Interviewer: The site is a long helical surface where greasy side chains lie among charged ones, so a binder must cover the former without leaving the latter buried and unpaired. It belongs to a DUF3450 domain-containing protein from Priestia.

The target sequence, possibly one domain of that protein, is: MKENNIKNLEYEIIKKHEKLFVKKLDLESEANRLMLEINLLDAQHTLHKVNQLNRQIDDIISEMDYLKQALEAISKIYQSIPNFTTAVDFKRNLTEFS

The starting design, an 86-residue minibinder, is: MEEIEEELERIYELIEAEMEEYERRVEEPEELFEEYEERFADDDPGDYEEREEAFARLEDAFDAKREVFLRMKGLFLEYMELAAEL

Predicted starting complex, target first:
Amino acid sequence: MKENNIKNLEYEIIKKHEKLFVKKLDLESEANRLMLEINLLDAQHTLHKVNQLNRQIDDIISEMDYLKQALEAISKIYQSIPNFTTAVDFKRNLTEFS
Amino acid sequence: MEEIEEELERIYELIEAEMEEYERRVEEPEELFEEYEERFADDDPGDYEEREEAFARLEDAFDAKREVFLRMKGLFLEYMELAAEL
Repeated sequence: MKENNIKNLEYEIIKKHEKLFVKKLDLESEANRLMLEINLLDAQHTLHKVNQLNRQIDDIISEMDYLKQALEAISKIYQSIPNFTTAVDFKRNLTEFS
Repeated sequence: MEEIEEELERIYELIEAEMEEYERRVEEPEELFEEYEERFADDDPGDYEEREEAFARLEDAFDAKREVFLRMKGLFLEYMELAAEL
């Protein structure tokens, strides 16, 4: 794999990871707002909404962790050019998570 | 005093403590996020290593706040489950 193609893939992964982080922060901000407004008399209704947001946040965290692993794999490809199959597999997987 | 009512009082005190801790952790992550957006708005690939280091610090700050949030949510759930036994 040529060095320019590897740099472009790294850049795409970094940008996607940052977009997911911003989406996670938006969801965390809404969950935080709900918890700050929580009333013990109406807590179960609010916690249902927070649980829904937390499930979405957990999905994003899993996707972000996969992207970090992809960046680590790309670093190893710089050290071992014959490991071309690994780079193709990671690119395919990134498309599935997006 | 019944054991359930004593436990509910204990959990309520813990909820109050975590809400105070949560409020103390609101400002720093937001400040780091605003600084990050301003510093790296130009989207320059040449800043790659510096950008990753700054992003890791930002993630750590939000993770710390989220840890408090998760403890607080767990305490509310425990309170509601125990109160339902009364």

Designer: Every structure and every effect on binding here is computed, not measured. The binder's second helix makes most of the contacts, helped by its first helix and the loop between them.

Interviewer: One mutant has P to A at position 45 and F to I at position 62. What happens?

Designer: The loop's P45 rests on target Y11, and F62 in the second helix covers target F21 and L25. Predicted affinity falls, so the starting sequence remains the working design. No reliable pose emerges. A looser loop or poorer packing could be responsible, but the changes cannot be separated.

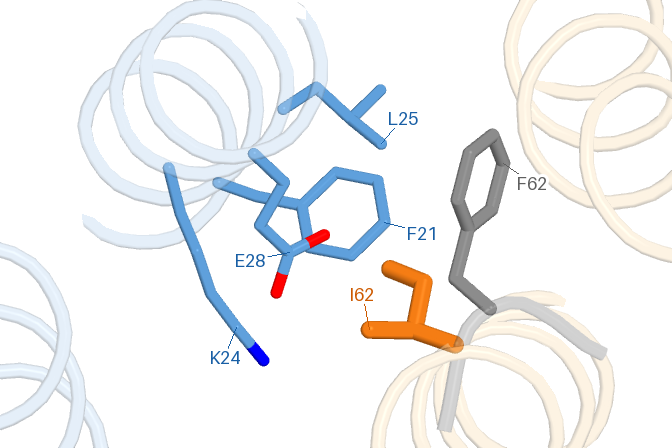
F to I at position 62, with the old side chain gray, the new one orange, and target F21, K24, L25 and E28 blue. Each close-up shows one of several predicted models, with close polar atoms joined by dashes; the discussion ignores those that don't recur across predictions.

Interviewer: What about Y to T at position 22 with Y to N at position 36?

Designer: Both first-helix tyrosines make hydrogen bonds, Y22 to target N32 and Y36 to target E18. Predicted affinity falls here too, and the placement is uncertain. The shorter side chains may not reach those partners.

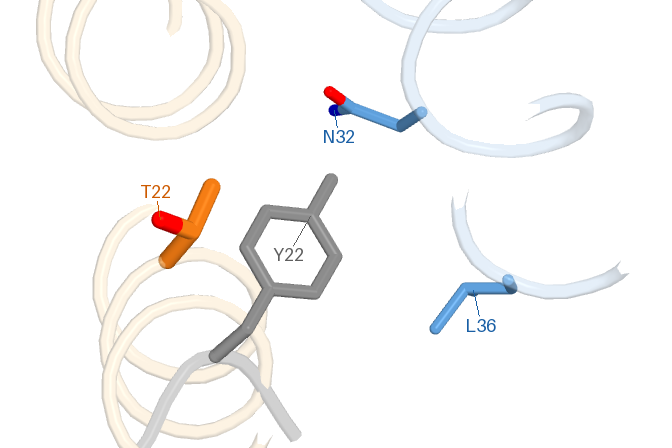
Y to T at position 22, overlaid on the earlier pose beside target N32 and L36.

Interviewer: And F to L at position 55?

Designer: F55, in the second helix, lies against target H17, E18 and F21. Predicted affinity rises sharply, and this becomes the working design. Leucine keeps those neighbours, while binder E52 gains a hydrogen bond to target H17 and binder E59 meets target M64. A smaller side chain may let the helix settle better.

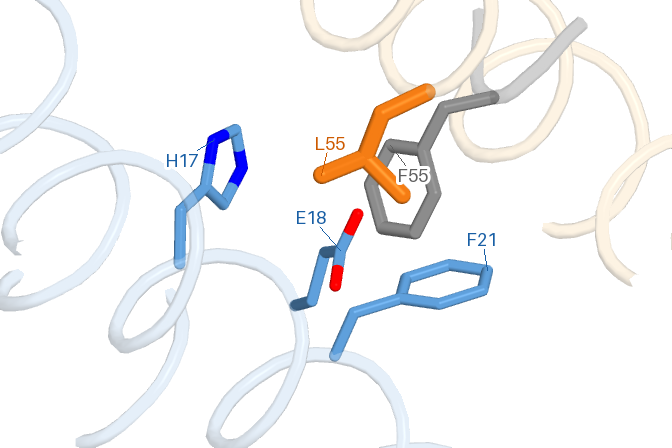
F to L at position 55, with target H17, E18 and F21.

Interviewer: How does F to H at position 76 fare?

Designer: Farther along that helix, F76 sits among target M35, I38 and L40. There is a large fall in predicted affinity, with no dependable pose. Polar histidine plausibly covers this greasy patch poorly in this design.

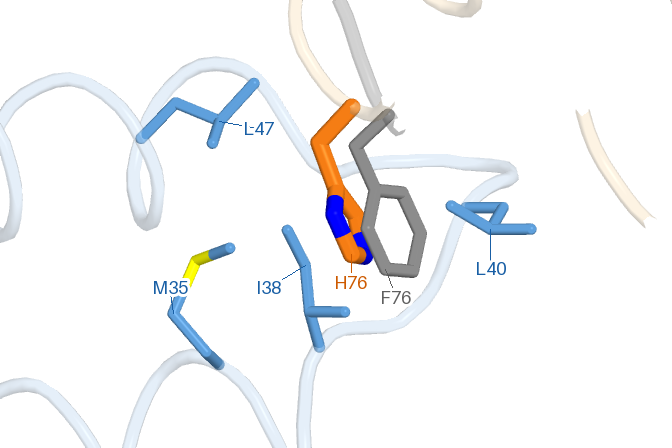
F to H at position 76, with target M35, I38, L40 and L47.

Interviewer: Take Y to S at position 22 with R to N at position 51.

Designer: Binder Y22 hydrogen-bonds to target N32, and the second helix's R51 forms a salt bridge with target E18. Predicted affinity falls steeply. The new contacts are unclear; losing the charge pair could matter, as could losing the ring.

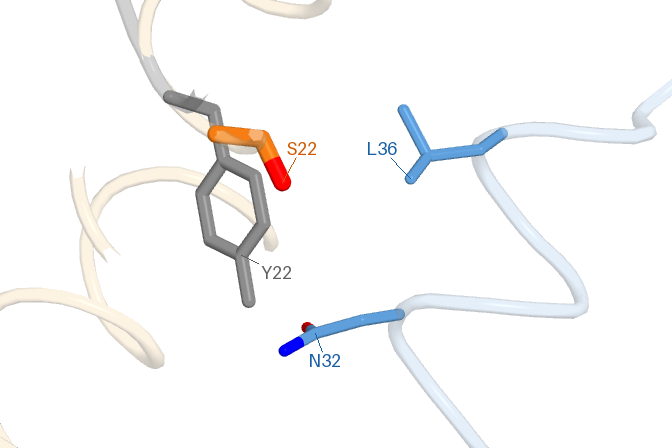
Y to S at position 22, overlaid on the earlier pose near target N32 and L36.

Interviewer: What does R to L at position 66 do?

Designer: From the second helix, R66 hydrogen-bonds to target N54 and leans on target I57. Predicted affinity falls a long way, leaving no trustworthy pose. Arginine offers a long carbon stem and a polar tip, and leucine probably cannot replace both.

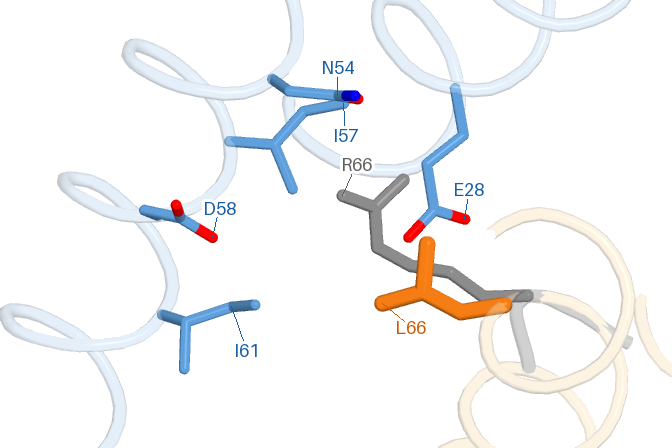
R to L at position 66, overlaid on the earlier pose with target E28, N54, I57, D58 and I61.

Interviewer: And Y to H at position 22, alone?

Designer: That replaces the tyrosine lying against target N32, and predicted affinity falls. The binder adopts a different pose, with its H22 hydrogen-bonded to target K16 and E63. This suggests that position 22 influences where the binder sits.

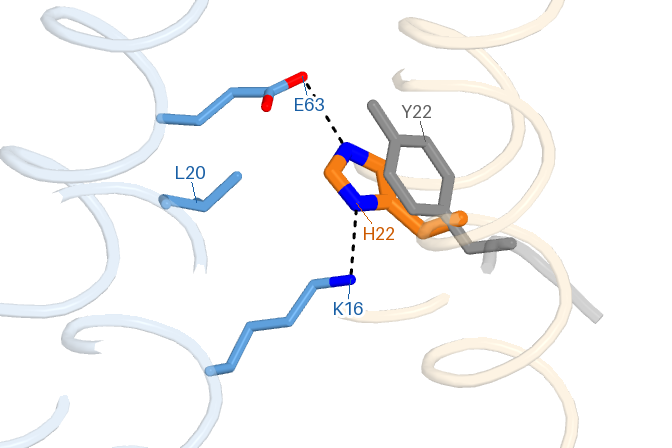
Y to H at position 22, with the old binder laid onto the new pose near target K16, L20 and E63.

Interviewer: What comes of F to D at position 62?

Designer: Binder F62 covers target F21 and L25. Predicted affinity rises, so D62 joins L55 in the working design. Aspartate still touches target F21 and forms a salt bridge with target K24, which probably outweighs the like charge of target E28 nearby. Elsewhere, binder Y22 loses its hydrogen bond, and binder L55 and E59 leave target F21 and M64, respectively.

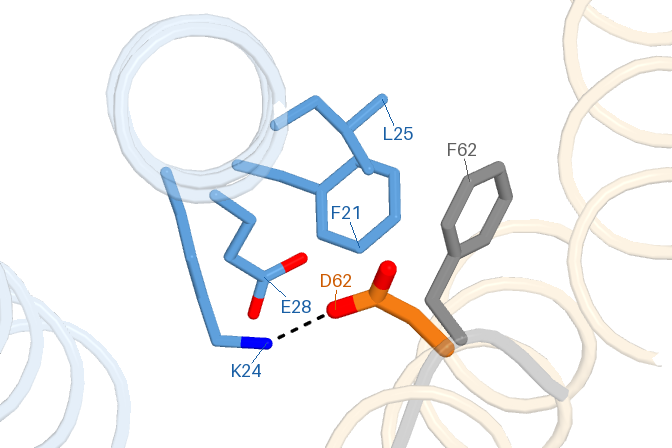
F to D at position 62, with target F21, K24, L25 and E28.

Interviewer: Consider R to M at position 51 with D to Q at position 63.

Designer: Binder R51 lies along target Y11 and I14 and pairs with E18, despite the target's positive K15 nearby. D63, on the same binder helix, only grazes target K24. Predicted affinity falls heavily, and no pose is convincing. The lost salt bridge is the likelier cause, though neither change is isolated.

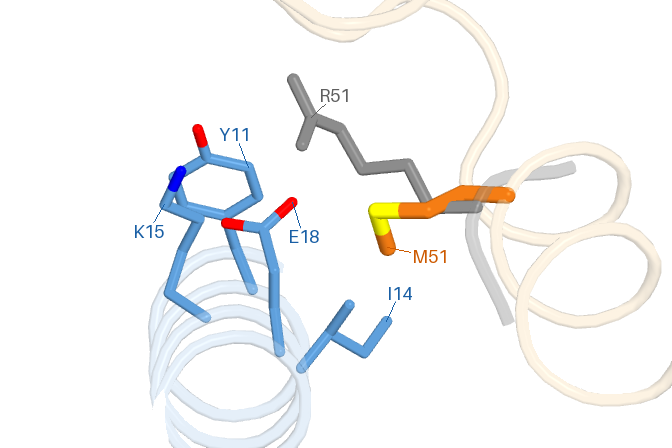
R to M at position 51, overlaid on the earlier pose with target Y11, I14, K15 and E18.

Interviewer: And R to V at position 51 with E to D at position 59?

Designer: Binder R51 has those same partners. The second helix's E59 hydrogen-bonds to target H17, touches F21 and pairs with K68. Again predicted affinity falls sharply, without a clear pose. Valine removes a charge and aspartate shortens the reach, so both salt bridges may suffer.

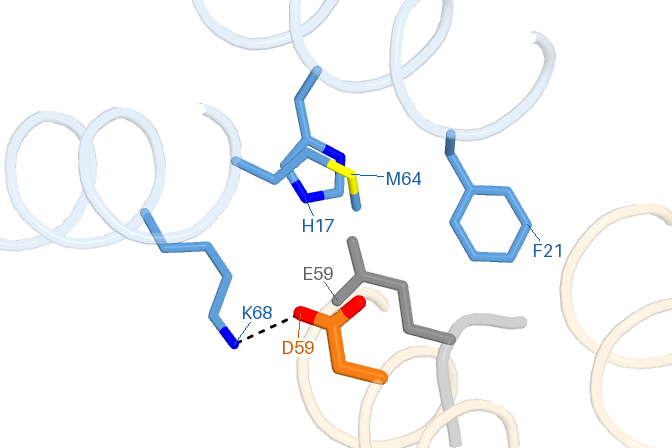
E to D at position 59, with target H17, F21, M64 and K68.

Interviewer: What about Y to L at position 22 with L to F at position 55?

Designer: Binder Y22 now simply rests on target N32, and binder L55 on target H17 and E18. Predicted affinity rises, and the working design takes both changes. L22 reaches target L36 as well as N32, while F55 covers target H17 and F21. Binder E23 and M72 pick up target L36 and M35, respectively. Binder P45 leaves target Y11, and binder E52 leaves target H17 and L71.

Better hydrophobic packing around target L36 may explain the gain, but neither change earns the credit alone, and the earlier advantage of L55 may depend on its surroundings.

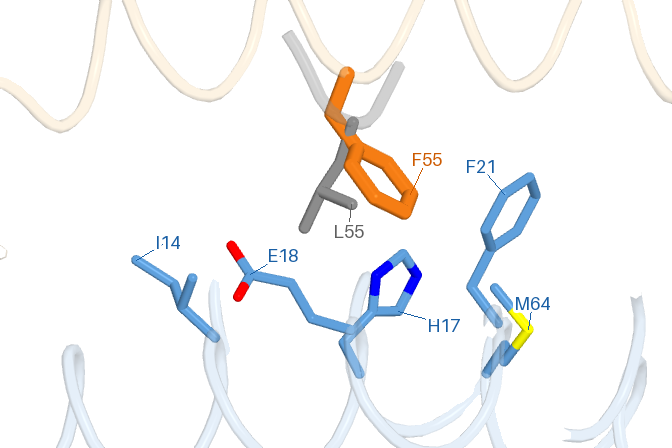
L to F at position 55, with target I14, H17, E18, F21 and M64.

Interviewer: How about F to M at position 76?

Designer: Binder F76 now contacts target M35, I38, L40, A43 and L47. Predicted affinity holds about level, so F76 stays. Methionine keeps M35, I38 and L40. Binder Y12 and M80 gain target L40, perhaps offsetting the packing lost here and at binder E23 and M72.

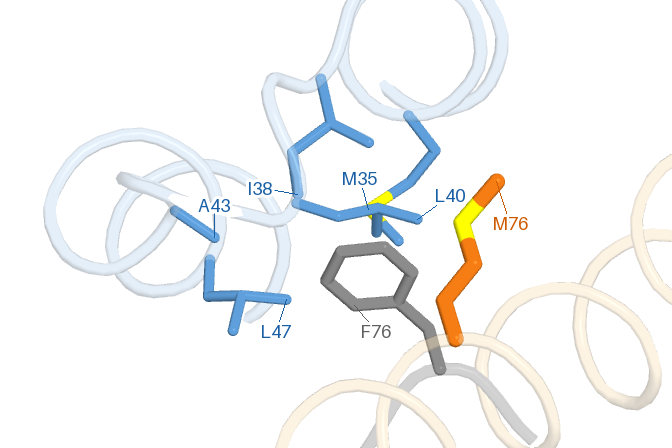
F to M at position 76, with target M35, I38, L40, A43 and L47.

Interviewer: And F to H at position 76 in this working design?

Designer: The phenylalanine covers that same patch, and predicted affinity is essentially unchanged. Histidine retains target M35, I38 and L40, and binder Y12 reaches L40 too. The change is not kept, but its contrast with the earlier large fall suggests that the rest of the interface now supports this end better.

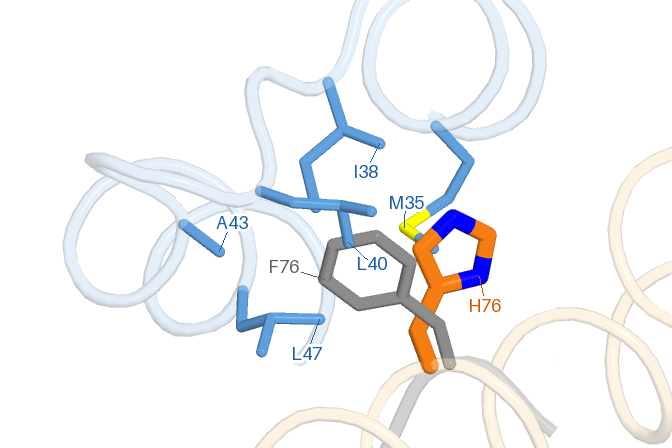
F to H at position 76, among target M35, I38, L40, A43 and L47.

Interviewer: What follows from Y to F at position 48?

Designer: Y48, early in the second helix, touches target I14. Predicted affinity hardly moves, and tyrosine stays. Phenylalanine contacts target E10, Y11 and I14, so the hydroxyl seems dispensable.

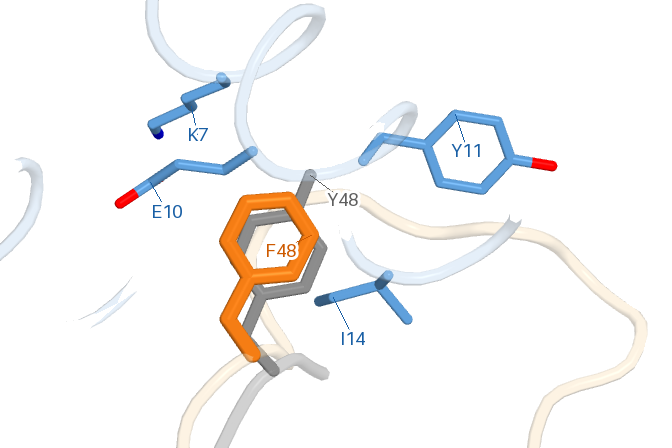
Y to F at position 48, with target K7, E10, Y11 and I14.

Interviewer: Suppose P to N at position 45 accompanies F to H at position 76.

Designer: Binder P45 now has no lasting contact, while F76 covers the patch around target M35. This mutant leaves predicted affinity about the same and is set aside. N45 finds no steady partner, and H76 keeps target M35, I38 and L40. Binder Y12 gains target L40 and binder F55 gains target E18, possibly balancing binder L77's departure from target L47.

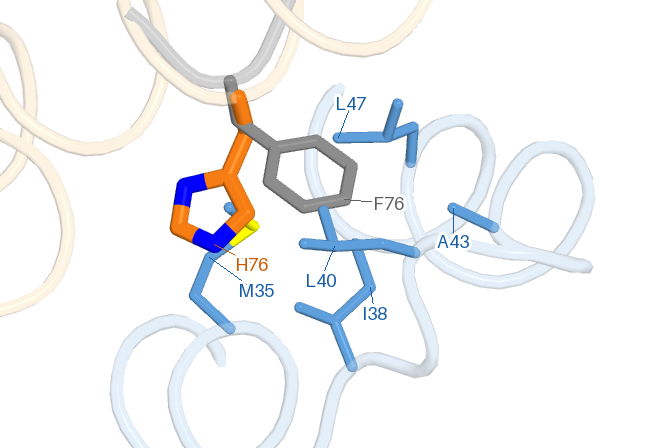
F to H at position 76, beside target M35, I38, L40, A43 and L47.

Interviewer: And P to N at position 45 by itself?

Designer: The loop proline has no regular target partner, and predicted affinity stays roughly level. Asparagine has none either, which probably explains the indifference. Proline remains.

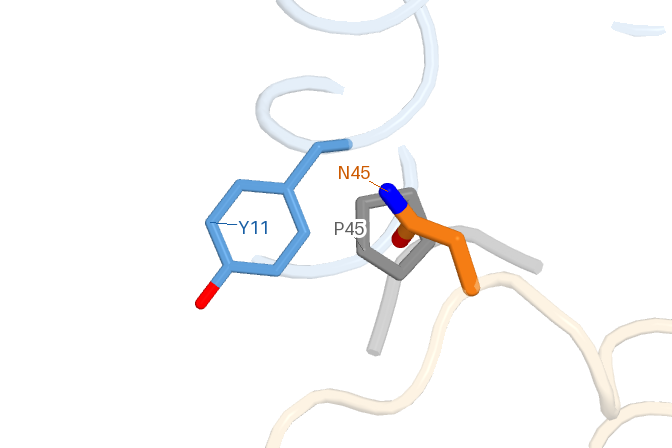
P to N at position 45, with target Y11.

Interviewer: What about Y to K at position 12?

Designer: Y12, in the first helix, makes no consistent target contact. Predicted affinity is much the same, so the change is dropped. Lysine also stays clear, presumably leaving its charge in water.

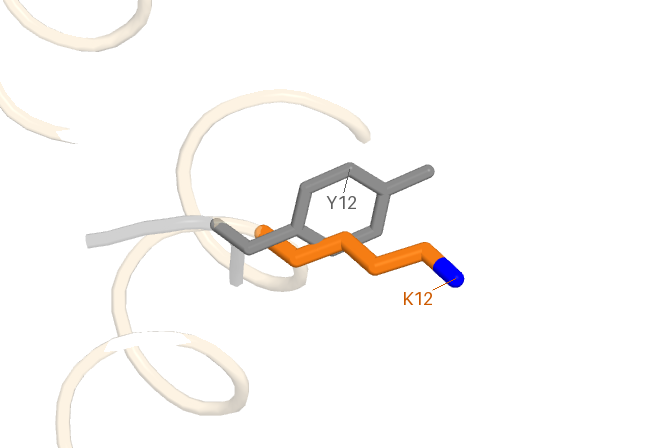
Y to K at position 12, with no target residue close enough to draw.

Interviewer: Which design comes out best overall?

Designer: The one with Y to L at position 22 and F to D at position 62, position 55 having returned to phenylalanine. Its predicted affinity is far above the start's, and its interface is modelled with confidence.

Its sequence is: MEEIEEELERIYELIEAEMEELERRVEEPEELFEEYEERFADDDPGDYEEREEAFARLEDADDAKREVFLRMKGLFLEYMELAAEL

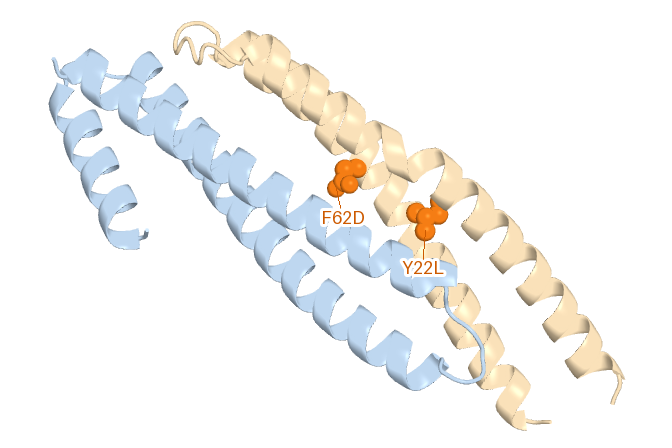
The final complex, with the target pale blue, the binder pale orange, and side chains that differ from the start as orange spheres.

Interviewer: So what does this target want from a binder?

Designer: The predictions favor hydrophobic cover interspersed with matched charges. Binder L22 meets target L36, binder F55 lies on target H17 and F21, and binder F76 covers the patch around target M35. Position 55 also works with leucine in earlier designs, while 76 accepts methionine or histidine in the best one. Binder F33, L58, F69 and M80 add packing, though no mutant tests them.

Among polar residues, the predictions favor binder D62 opposite target K24, and binder R66 reaching target N54. They also favor keeping binder R51, E59 and Y36, facing target E18, K68 and E18 respectively, although that evidence comes from paired changes. Binder positions 12, 45 and 48 tolerate the changes made to the best design.

They argue against small polar residues or histidine at 22, and against trading the long charged side chains at 51, 59 and 66 for shorter ones. They also warn against assuming that a change tolerated in one design, such as histidine at 76, is safe in another.